Target, a carrier domain-containing protein from Streptosporangiaceae: MVRERLAAMVASASDGAVTAEEAMAAAVPLSALGITSLAQMRLIDAVENEFEVEIDLAGDGFELLDDLDVLERYIKAHRSDS

Starting antibody Fv: VH: QVQLKQSDAELVKPGASVKISCKASGYTFTDRFIHWVKQKPEQGLDWIGYIAPKNGNTKYNEKFKDKVTLTADKSSSTASMHLNSLTSEDSAVYFCKRISGAAEYWGQGTTLTVSS VL: DILMTQSHKFMSTSVGDRVSITCKASQDISVSLAWYQQKPGRSPKVLIYSGSLRYTGVPDRFTGSGSGTDFTLTISNVQSEDLTDYFCQQKYSIVKTFGVGTKLELK

Here is the predicted structure of the unmutated complex.
Amino acid sequence: MVRERLAAMVASASDGAVTAEEAMAAAVPLSALGITSLAQMRLIDAVENEFEVEIDLAGDGFELLDDLDVLERYIKAHRSDS
Amino acid sequence: QVQLKQSDAELVKPGASVKISCKASGYTFTDRFIHWVKQKPEQGLDWIGYIAPKNGNTKYNEKFKDKVTLTADKSSSTASMHLNSLTSEDSAVYFCKRISGAAEYWGQGTTLTVSS
Amino acid sequence: DILMTQSHKFMSTSVGDRVSITCKASQDISVSLAWYQQKPGRSPKVLIYSGSLRYTGVPDRFTGSGSGTDFTLTISNVQSEDLTDYFCQQKYSIVKTFGVGTKLELK
């Protein structure tokens, strides 16, 4: 599942500060769980390389990084163009 | 240091085809998309599309899909834009760019002049 | 496509003044808007992203405001090097679109 992979990427990008289980269960924005700006940059890099998408912080990037459901829908929409 | 170096200005006749290149350095070429933008002095900028160099996937603005073909060569770290059936409407400055987070890195631009 | 309208193609000002450049989107784009500065013969440079966030190294006399459809770039204490072109770009949709630009020139 894409969402489960994304949750694992959150845990890796944050060095475990937010666990995969916490990310999967989140009812609040991930930034409210303590994801740092550095972890967000690492997550962008991981997602872009894994799923062949582009995350632009000047666009929707902050919103995408805060909600794994939104991020999953974004990935599925852009992968289907290949 | 990230750089995008574009090919030299072109002067071409109507009906011809042209290739504009964008050579990337200072990062792993396959890690980022390359976007292309057209700029005409009085009509502003148009986003043309992007290519993902890792797998060759492209996305085009509908208004350019029959005019433009985007390619990427991993071995030379070079993205290229091919324009066909040139008319005076294609005369413009063309930029390549890449995005990383909020940062944008632009090539220096390539001026295309289509003149009889 | 989302139409981006900059209502003034030219604006006149003086060094030391405060000027505001506007950009209007044809639909709600939230805060997904960037402002660029471009000097003649050069590539564009990002000034403001996400409507109001200043890019690294951009002087604090440049401020962005607005959300939804109406956006403003304000330049306080205009400097001579600020007398150049400014344009907006929406980054809300996959198909990116730009305003035609506003040239800031000496009164």
């Amino acid at each position: 599942m894409v969402r489960e992979r994304l949750a694992a990427m959150v845990a890796s990008a944050s060095d475990g500060a937010v666990t995969a289980e916490e990310a999967m269960a989140a009812a609040v924005p991930l930034s409210a769980l303590g994801i740092t700006s550095l972890a967000q940059m690492r997550l962008i890099d991981a997602v872009e390389n894994e799923f062949e998408v582009e995350i632009d912080l000047a666009g929707d990037g902050f919103e995408l990084l805060d909600d794994l459901d939104v991020l999953e829908r974004y990935i599925k929409a852009h992968r289907s163009d290949s | 240091q990230v750089q995008l170096k574009q090919s030299d200005a072109e002067l071409v006749k109507p009906g011809a085809s042209v290739k504009i290149s964008c050579k990337a350095s200072g990062y792993t070429f396959t890690d980022r998309f390359i976007h292309w933008v057209k700029q005409k002095p009085e009509q502003g900028l148009d986003w043309i599309g992007y290519i993902a160099p890792k797998n060759g996937n492209t996305k085009y603005n509908e208004k350019f899909k029959d005019k433009v073909t985007l390619t990427a060569d991993k071995s030379s770290s070079t993205a290229s834009m091919h324009l066909n059936s040139l008319t005076s409407e294609d005369s413009a400055v063309y930029f390549c760019k890449r995005i990383s987070g909020a940062a944008e890195y632009w090539g220096q631009g390539t001026t295309l002049t289509v003149s009889s | 496509d989302i139409l981006m309208t900059q209502s003034h193609k030219f604006m006149s000002t003086s060094v030391g003044d405060r000027v505001s450049i506007t950009c209007k989107a044809s639909q709600d784009i939230s805060v997904s808007l960037a402002w660029y500065q471009q000097k003649p013969g050069r590539s564009p440079k990002v000034l403001i992203y996400s409507g109001s966030l200043r890019y690294t190294g951009v002087p604090d006399r440049f401020t962005g405001s607005g959300s939804g459809t109406d956006f403003t770039l304000t330049i306080s204490n205009v400097q001579s090097e600020d007398l150049t072109d400014y344009f907006c770009q929406q980054k809300y949709s996959i198909v990116k679109t730009f305003g035609v630009g506003t040239k800031l020139e000496l009164k």

The site is strongly acidic. It runs from a target helix bearing Asp45, Glu48 and Asn49 into a loop spanning Glu52 to Gly59. Antibody residues are marked HC (heavy chain) or LC (light chain), and unmarked residues belong to the target. Numbering is sequential along each chain.

At the start, HC Arg32 forms salt bridges with Asp45 and Glu48, while HC Phe33, HC His35 and HC Ile99 gather around Glu54. LC Lys91 pairs with Asp56, and LC Ile94 rests on His78. All structures and binding outcomes here are computed predictions, with no measurements behind them. Each design is compared with the parent sequence, meaning the best one so far.

## Design 1: HC Ser100→Tyr

HC Ser100, in CDR-H3, has no steady contact with the target. How is binding affected by HC Ser100→Tyr?

Prediction: Positively, and by a large margin. The tyrosine lies against Met41 and Asp45 and hydrogen-bonds to Asp45. Its long, hydroxyl-tipped ring probably reaches a stretch of helix that serine cannot. The edit enters the parent sequence.

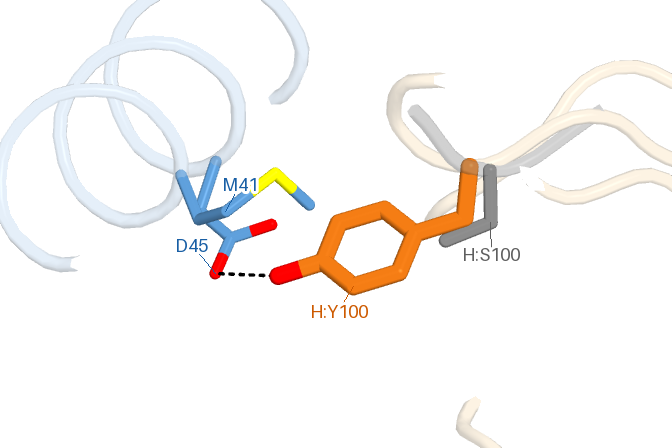
HC Ser100→Tyr beside Met41 and Asp45, with the old side chain gray, the new one orange and target residues blue. In every panel, a dashed line is a polar contact in that particular model; the description keeps to bonds found in a majority of the models.

## Design 2: HC Ala102→Leu

HC Ala102, also in CDR-H3, only grazes Leu57 and Ala58. Is HC Ala102→Leu likely to hurt the interaction?

Prediction: No, it should help. Leucine nestles against Leu57, Ala58 and Phe62, although LC Ser50 loses its hydrogen bond to the Leu57 backbone. Covering this hydrophobic patch seems to outweigh that loss, and the edit is kept.

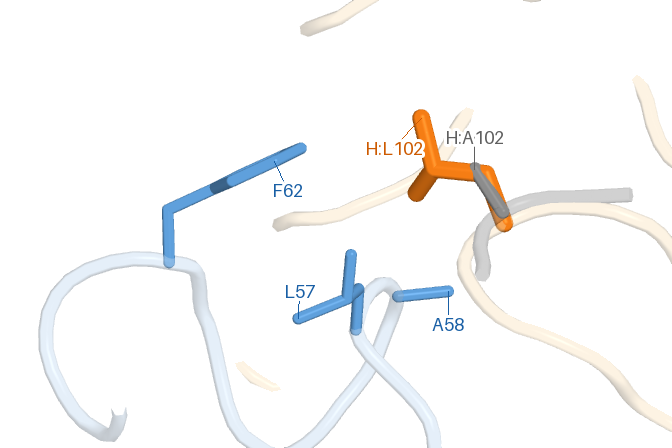
HC Ala102→Leu with target Leu57, Ala58 and Phe62.

## Design 3: LC Lys96→Arg

LC Lys96, in CDR-L3, makes no lasting target contact. With LC Lys96→Arg, would the antibody hold on more firmly?

Prediction: No, about as firmly as before. Arginine forms a salt bridge with Asp56, which may add little because LC Lys91 already pairs with that carboxylate. The parent sequence stands.

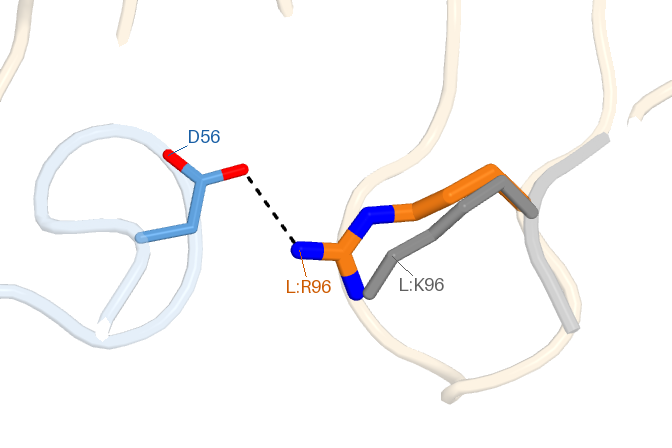
LC Lys96→Arg with target Asp56.

## Design 4: LC Tyr49→Lys

The framework residue LC Tyr49 rests against Ala58. What happens to binding when the antibody carries LC Tyr49→Lys?

Prediction: Binding probably deteriorates sharply. The complex cannot be modelled with confidence, so the new contacts are unknown. A flexible, charged chain may be a poor substitute for a ring beside nonpolar Ala58, even on an acidic target. The tyrosine stays.

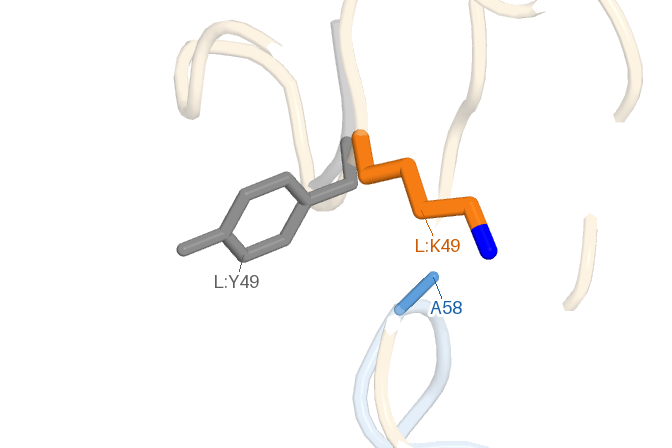
LC Tyr49→Lys with target Ala58.

## Design 5: HC Phe33→Leu

In CDR-H1, HC Phe33 lies across Glu52, Val53 and Glu54. Does HC Phe33→Leu make a better or a worse binder?

Prediction: A worse binder. Leucine retains only the contact with Glu54, which suggests that spanning this loop takes the breadth of the ring as well as its hydrophobicity. The edit is dropped.

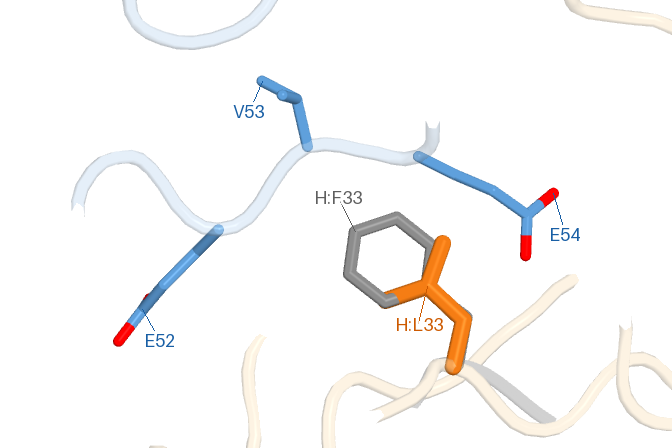
HC Phe33→Leu with target Glu52, Val53 and Glu54.

## Design 6: HC His35→Ser

HC His35, in CDR-H1, both presses against Glu54 and hydrogen-bonds to it. How is binding affected by HC His35→Ser?

Prediction: Negatively. Serine keeps a hydrogen bond to Glu54 but loses the packing. New contacts elsewhere, including those between HC Asn57 and Glu52, apparently cannot replace the close fit of the imidazole. Histidine remains.

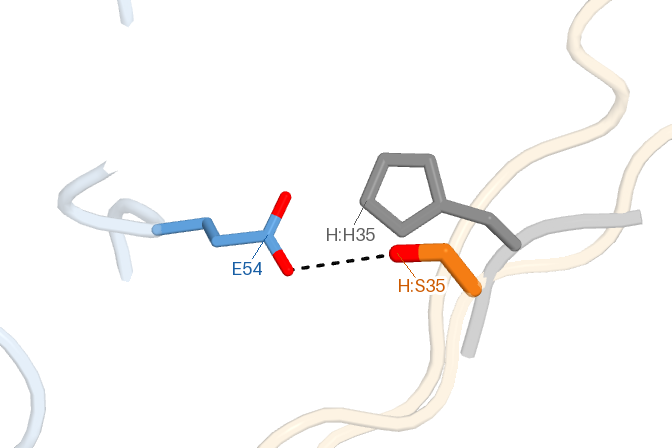
HC His35→Ser with target Glu54.

## Design 7: LC Tyr55→Arg

LC Tyr55, in CDR-L2, just brushes Ala58. Is LC Tyr55→Arg likely to hurt the interaction?

Prediction: Yes, it likely does. Arginine finds no steady partner on the target. Losing so faint a contact hardly explains the result, though the tyrosine may support neighbouring antibody residues. The parent sequence is unchanged.

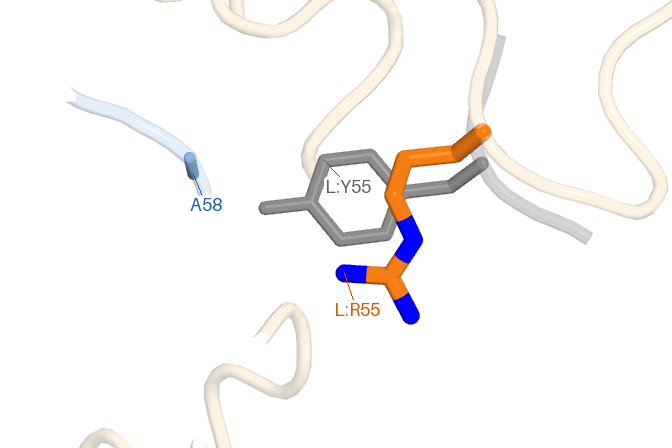
LC Tyr55→Arg with target Ala58.

## Design 8: LC Ser50→Phe

In the parent sequence, LC Ser50 of CDR-L2 lightly touches Leu57 and Ala58. Would LC Ser50→Phe give a firmer hold?

Prediction: No, a far weaker one. The ring contacts Ala58, Gly59 and Gly61, so the contacts alone do not account for the drop. Its bulk may crowd the target loop where serine leaves room. The edit is discarded.

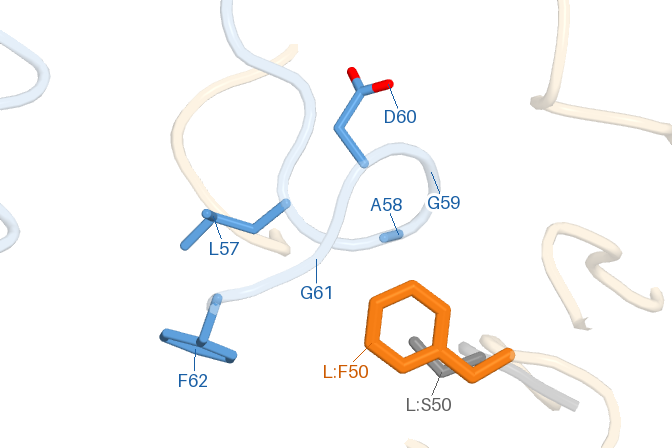
LC Ser50→Phe with the target stretch from Leu57 to Phe62.

## Design 9: HC Asp31→Leu

HC Asp31, in CDR-H1, makes marginal contact with Glu48 and Asn49. What happens to binding with HC Asp31→Leu?

Prediction: It probably stays level. Leucine merely skims Glu48, while HC Lys54 gains a hydrogen bond to Asn49. The position seems too peripheral for removing its negative charge to matter, and the edit is not kept.

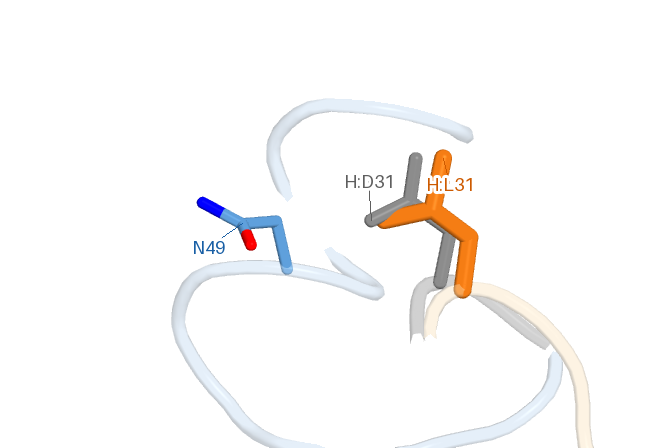
HC Asp31→Leu with target Asn49.

## Design 10: HC Asn55→Ser

HC Asn55, in CDR-H2, scarcely meets Glu52. Does HC Asn55→Ser make a better or a worse binder?

Prediction: A better binder. Serine hydrogen-bonds to Glu52, HC Asn57 does likewise, and HC Ala52 now sits against the same glutamate. The smaller side chain plausibly lets Glu52 settle into CDR-H2. This edit joins the parent sequence.

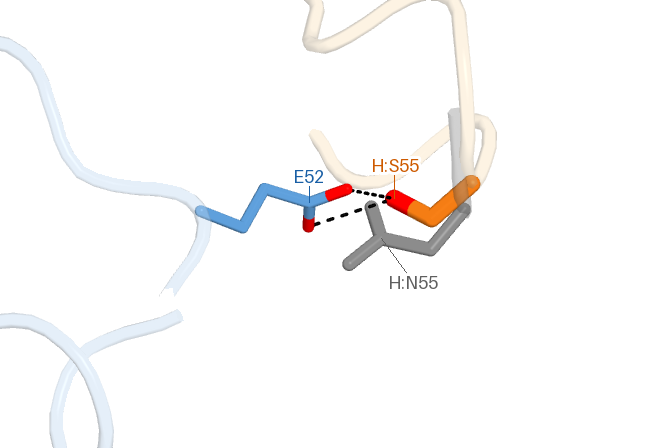
HC Asn55→Ser with target Glu52.

## Design 11: LC Lys91→Asn

LC Lys91, in CDR-L3, forms a salt bridge with Asp56 and lies along Ala58 and Gly59. How is binding affected by LC Lys91→Asn?

Prediction: Negatively. The shorter, neutral asparagine keeps only the Gly59 contact. LC Ser50 gains hydrogen bonds to the Ala58 backbone, but these probably cannot make up for the lost charge pair. Lysine is retained.

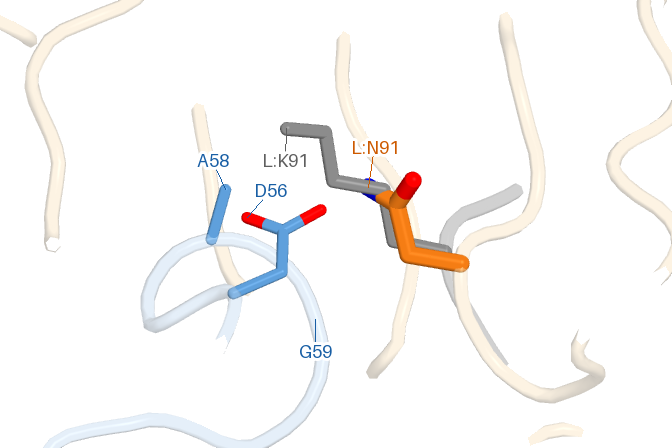
LC Lys91→Asn with target Asp56, Ala58 and Gly59.

## Design 12: HC Tyr100→Ile

HC Tyr100 leans on Met41 and Asp45 and hydrogen-bonds to the latter. Is HC Tyr100→Ile likely to hurt the interaction?

Prediction: Yes, and badly. Isoleucine hardly reaches Met41 and loses Asp45 altogether. A branched hydrocarbon appears to lack both the length and the polar tip that suit this helix. The parent sequence keeps tyrosine.

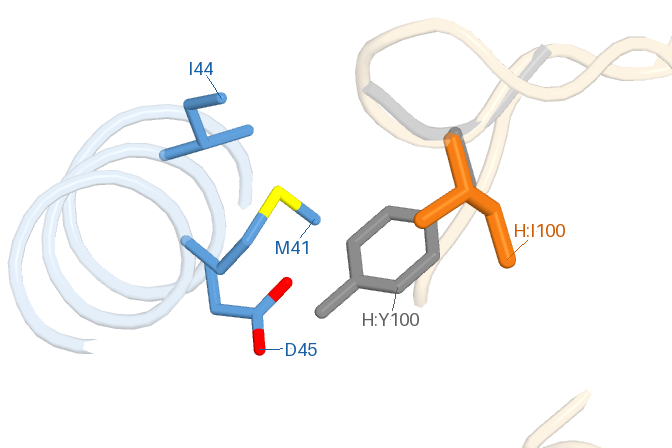
HC Tyr100→Ile with target Met41, Ile44 and Asp45.

## Design 13: HC Ala52→Pro

HC Ala52, in CDR-H2, sits against the target's Glu52. Would the antibody hold on more firmly with HC Ala52→Pro?

Prediction: No, about as firmly as before. Proline makes the same contact, so its rigid ring seems to be tolerated without adding anything. Alanine is carried forward.

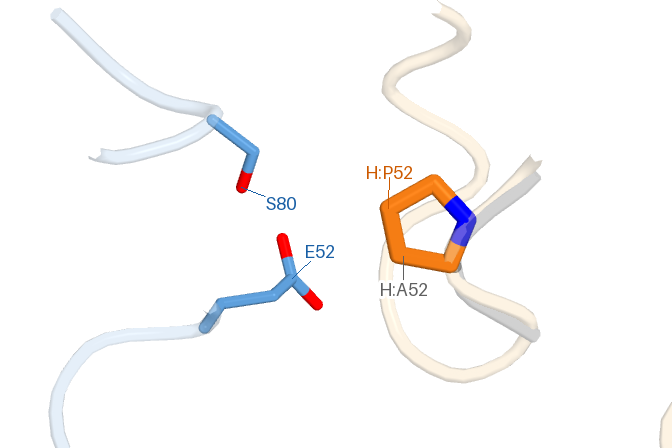
HC Ala52→Pro with target Glu52 and Ser80.

## Design 14: HC Gly101→Arg

HC Gly101, in CDR-H3, shares a backbone-to-backbone hydrogen bond with Leu57. What happens to binding with HC Gly101→Arg?

Prediction: It probably deteriorates. Arginine preserves that bond, contacts Met41 and Leu57, and forms a salt bridge with Asp45. However, HC Arg32 loses its own bridge to Asp45, and HC Tyr100 loses its Met41 packing and Asp45 hydrogen bond. The newcomer seems to compete for partners that are already well served, so glycine stays.

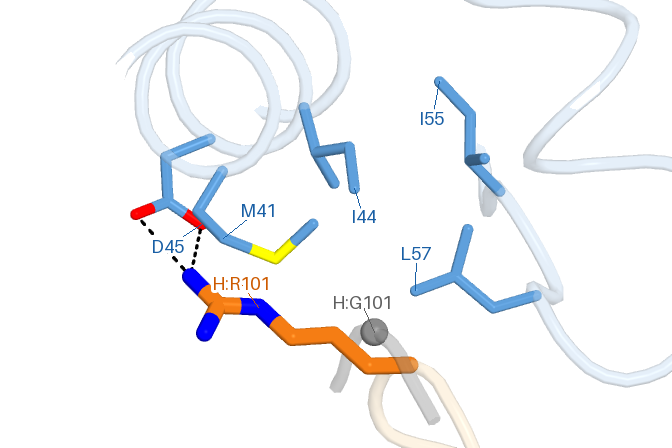
HC Gly101→Arg with target Met41, Ile44, Asp45, Ile55 and Leu57.

## Design 15: LC Tyr49→Thr

The ring of LC Tyr49 still lies against Ala58. Does LC Tyr49→Thr make a better or a worse binder?

Prediction: A worse binder. Threonine also contacts Ala58, and LC Ser50 gains hydrogen bonds to the target backbone, so the contacts offer no clear explanation. Taken with the lysine design, this suggests that the ring's size or shape matters. The edit is set aside.

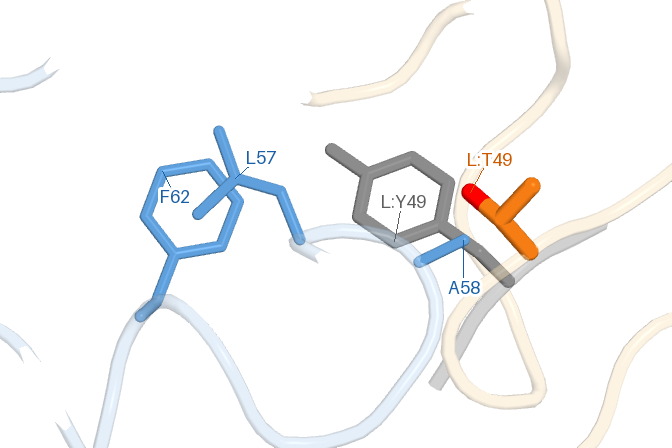
LC Tyr49→Thr with target Leu57, Ala58 and Phe62.

## Design 16: HC Phe33→Gly

HC Phe33 covers the target loop from Glu52 to Glu54. How is binding affected by HC Phe33→Gly?

Prediction: Negatively. Glycine has no stable target contact, and HC Asn57 loses its hydrogen bond to Glu52, although HC Ser55 gains a backbone one. As with leucine, reduced coverage of the loop is the likely cost. Phenylalanine remains.

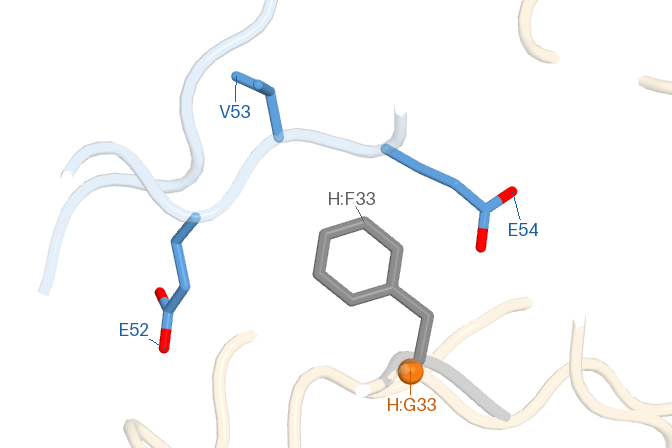
HC Phe33→Gly with target Glu52, Val53 and Glu54.

## Design 17: HC Tyr100→Thr

HC Tyr100 engages the helix at Met41 and Asp45. Is HC Tyr100→Thr likely to hurt the interaction?

Prediction: Yes, it likely hurts. Threonine hydrogen-bonds to Glu48 but gives up tyrosine's contacts, and HC Ile99 no longer rests on Glu54. A hydroxyl on a short side chain apparently cannot stand in for the ring's reach. The parent sequence stands.

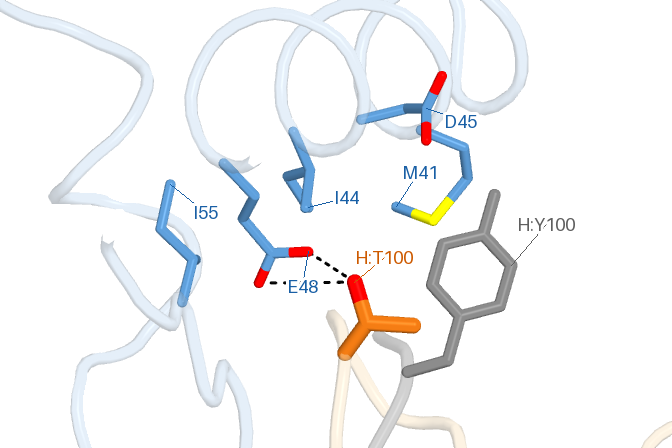
HC Tyr100→Thr with target Met41, Ile44, Asp45, Glu48 and Ile55.

## Design 18: HC Lys54→Ala

HC Lys54, in CDR-H2, pairs with Glu52 in the starting antibody, but in the parent sequence it only grazes Asn49 and Glu52. Would HC Lys54→Ala give a firmer hold?

Prediction: No, much the same hold. Alanine keeps a faint contact with Glu52. The lysine may be dispensable because other CDR-H2 residues now engage that glutamate. The edit is not adopted.

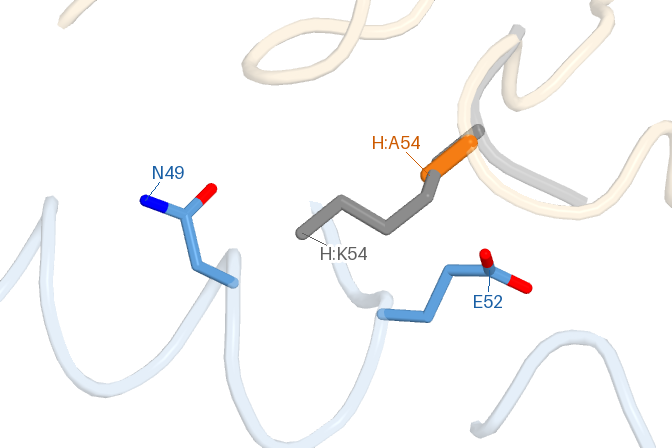
HC Lys54→Ala with target Asn49 and Glu52.

## What does this target want from a binder?

The best design overall carries HC Ser100→Tyr + HC Ala102→Leu + HC Asn55→Ser. It is predicted to bind far better than the starting antibody, and its interface is modelled with confidence.

Final sequence: VH: QVQLKQSDAELVKPGASVKISCKASGYTFTDRFIHWVKQKPEQGLDWIGYIAPKSGNTKYNEKFKDKVTLTADKSSSTASMHLNSLTSEDSAVYFCKRIYGLAEYWGQGTTLTVSS VL: DILMTQSHKFMSTSVGDRVSITCKASQDISVSLAWYQQKPGRSPKVLIYSGSLRYTGVPDRFTGSGSGTDFTLTISNVQSEDLTDYFCQQKYSIVKTFGVGTKLELK

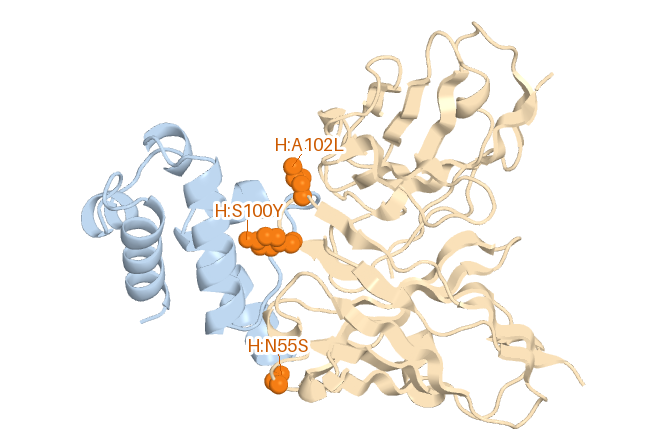
The whole final complex, with the target pale blue, the antibody pale orange and side chains that differ from the start as orange spheres.

In CDR-H3, the predictions favor tyrosine at HC 100 to reach Met41 and Asp45, glycine at HC 101 beside the Leu57 backbone, and leucine at HC 102 to cover Leu57, Ala58 and Phe62. Along the target loop, they favor rings at HC Phe33, HC His35 and LC Tyr49, a small hydrogen-bond donor at HC 55 for Glu52, and the positive charge of LC Lys91 for Asp56. HC Arg32 bridges to Asp45 and Glu48 in the final model, though no edit tests it. The substitutions tried at HC 31, HC 52, HC 54 and LC 96 make little predicted difference.

The predictions argue against shrinking those rings, replacing HC Tyr100 with a shorter residue, or putting bulk at LC 50. They also discourage adding positive charge simply because the target is acidic, since lysine at LC 49 and arginine at LC 55 or HC 101 all weaken modelled binding. What they favor is a side chain that fits an underused patch while leaving the main existing contacts in place.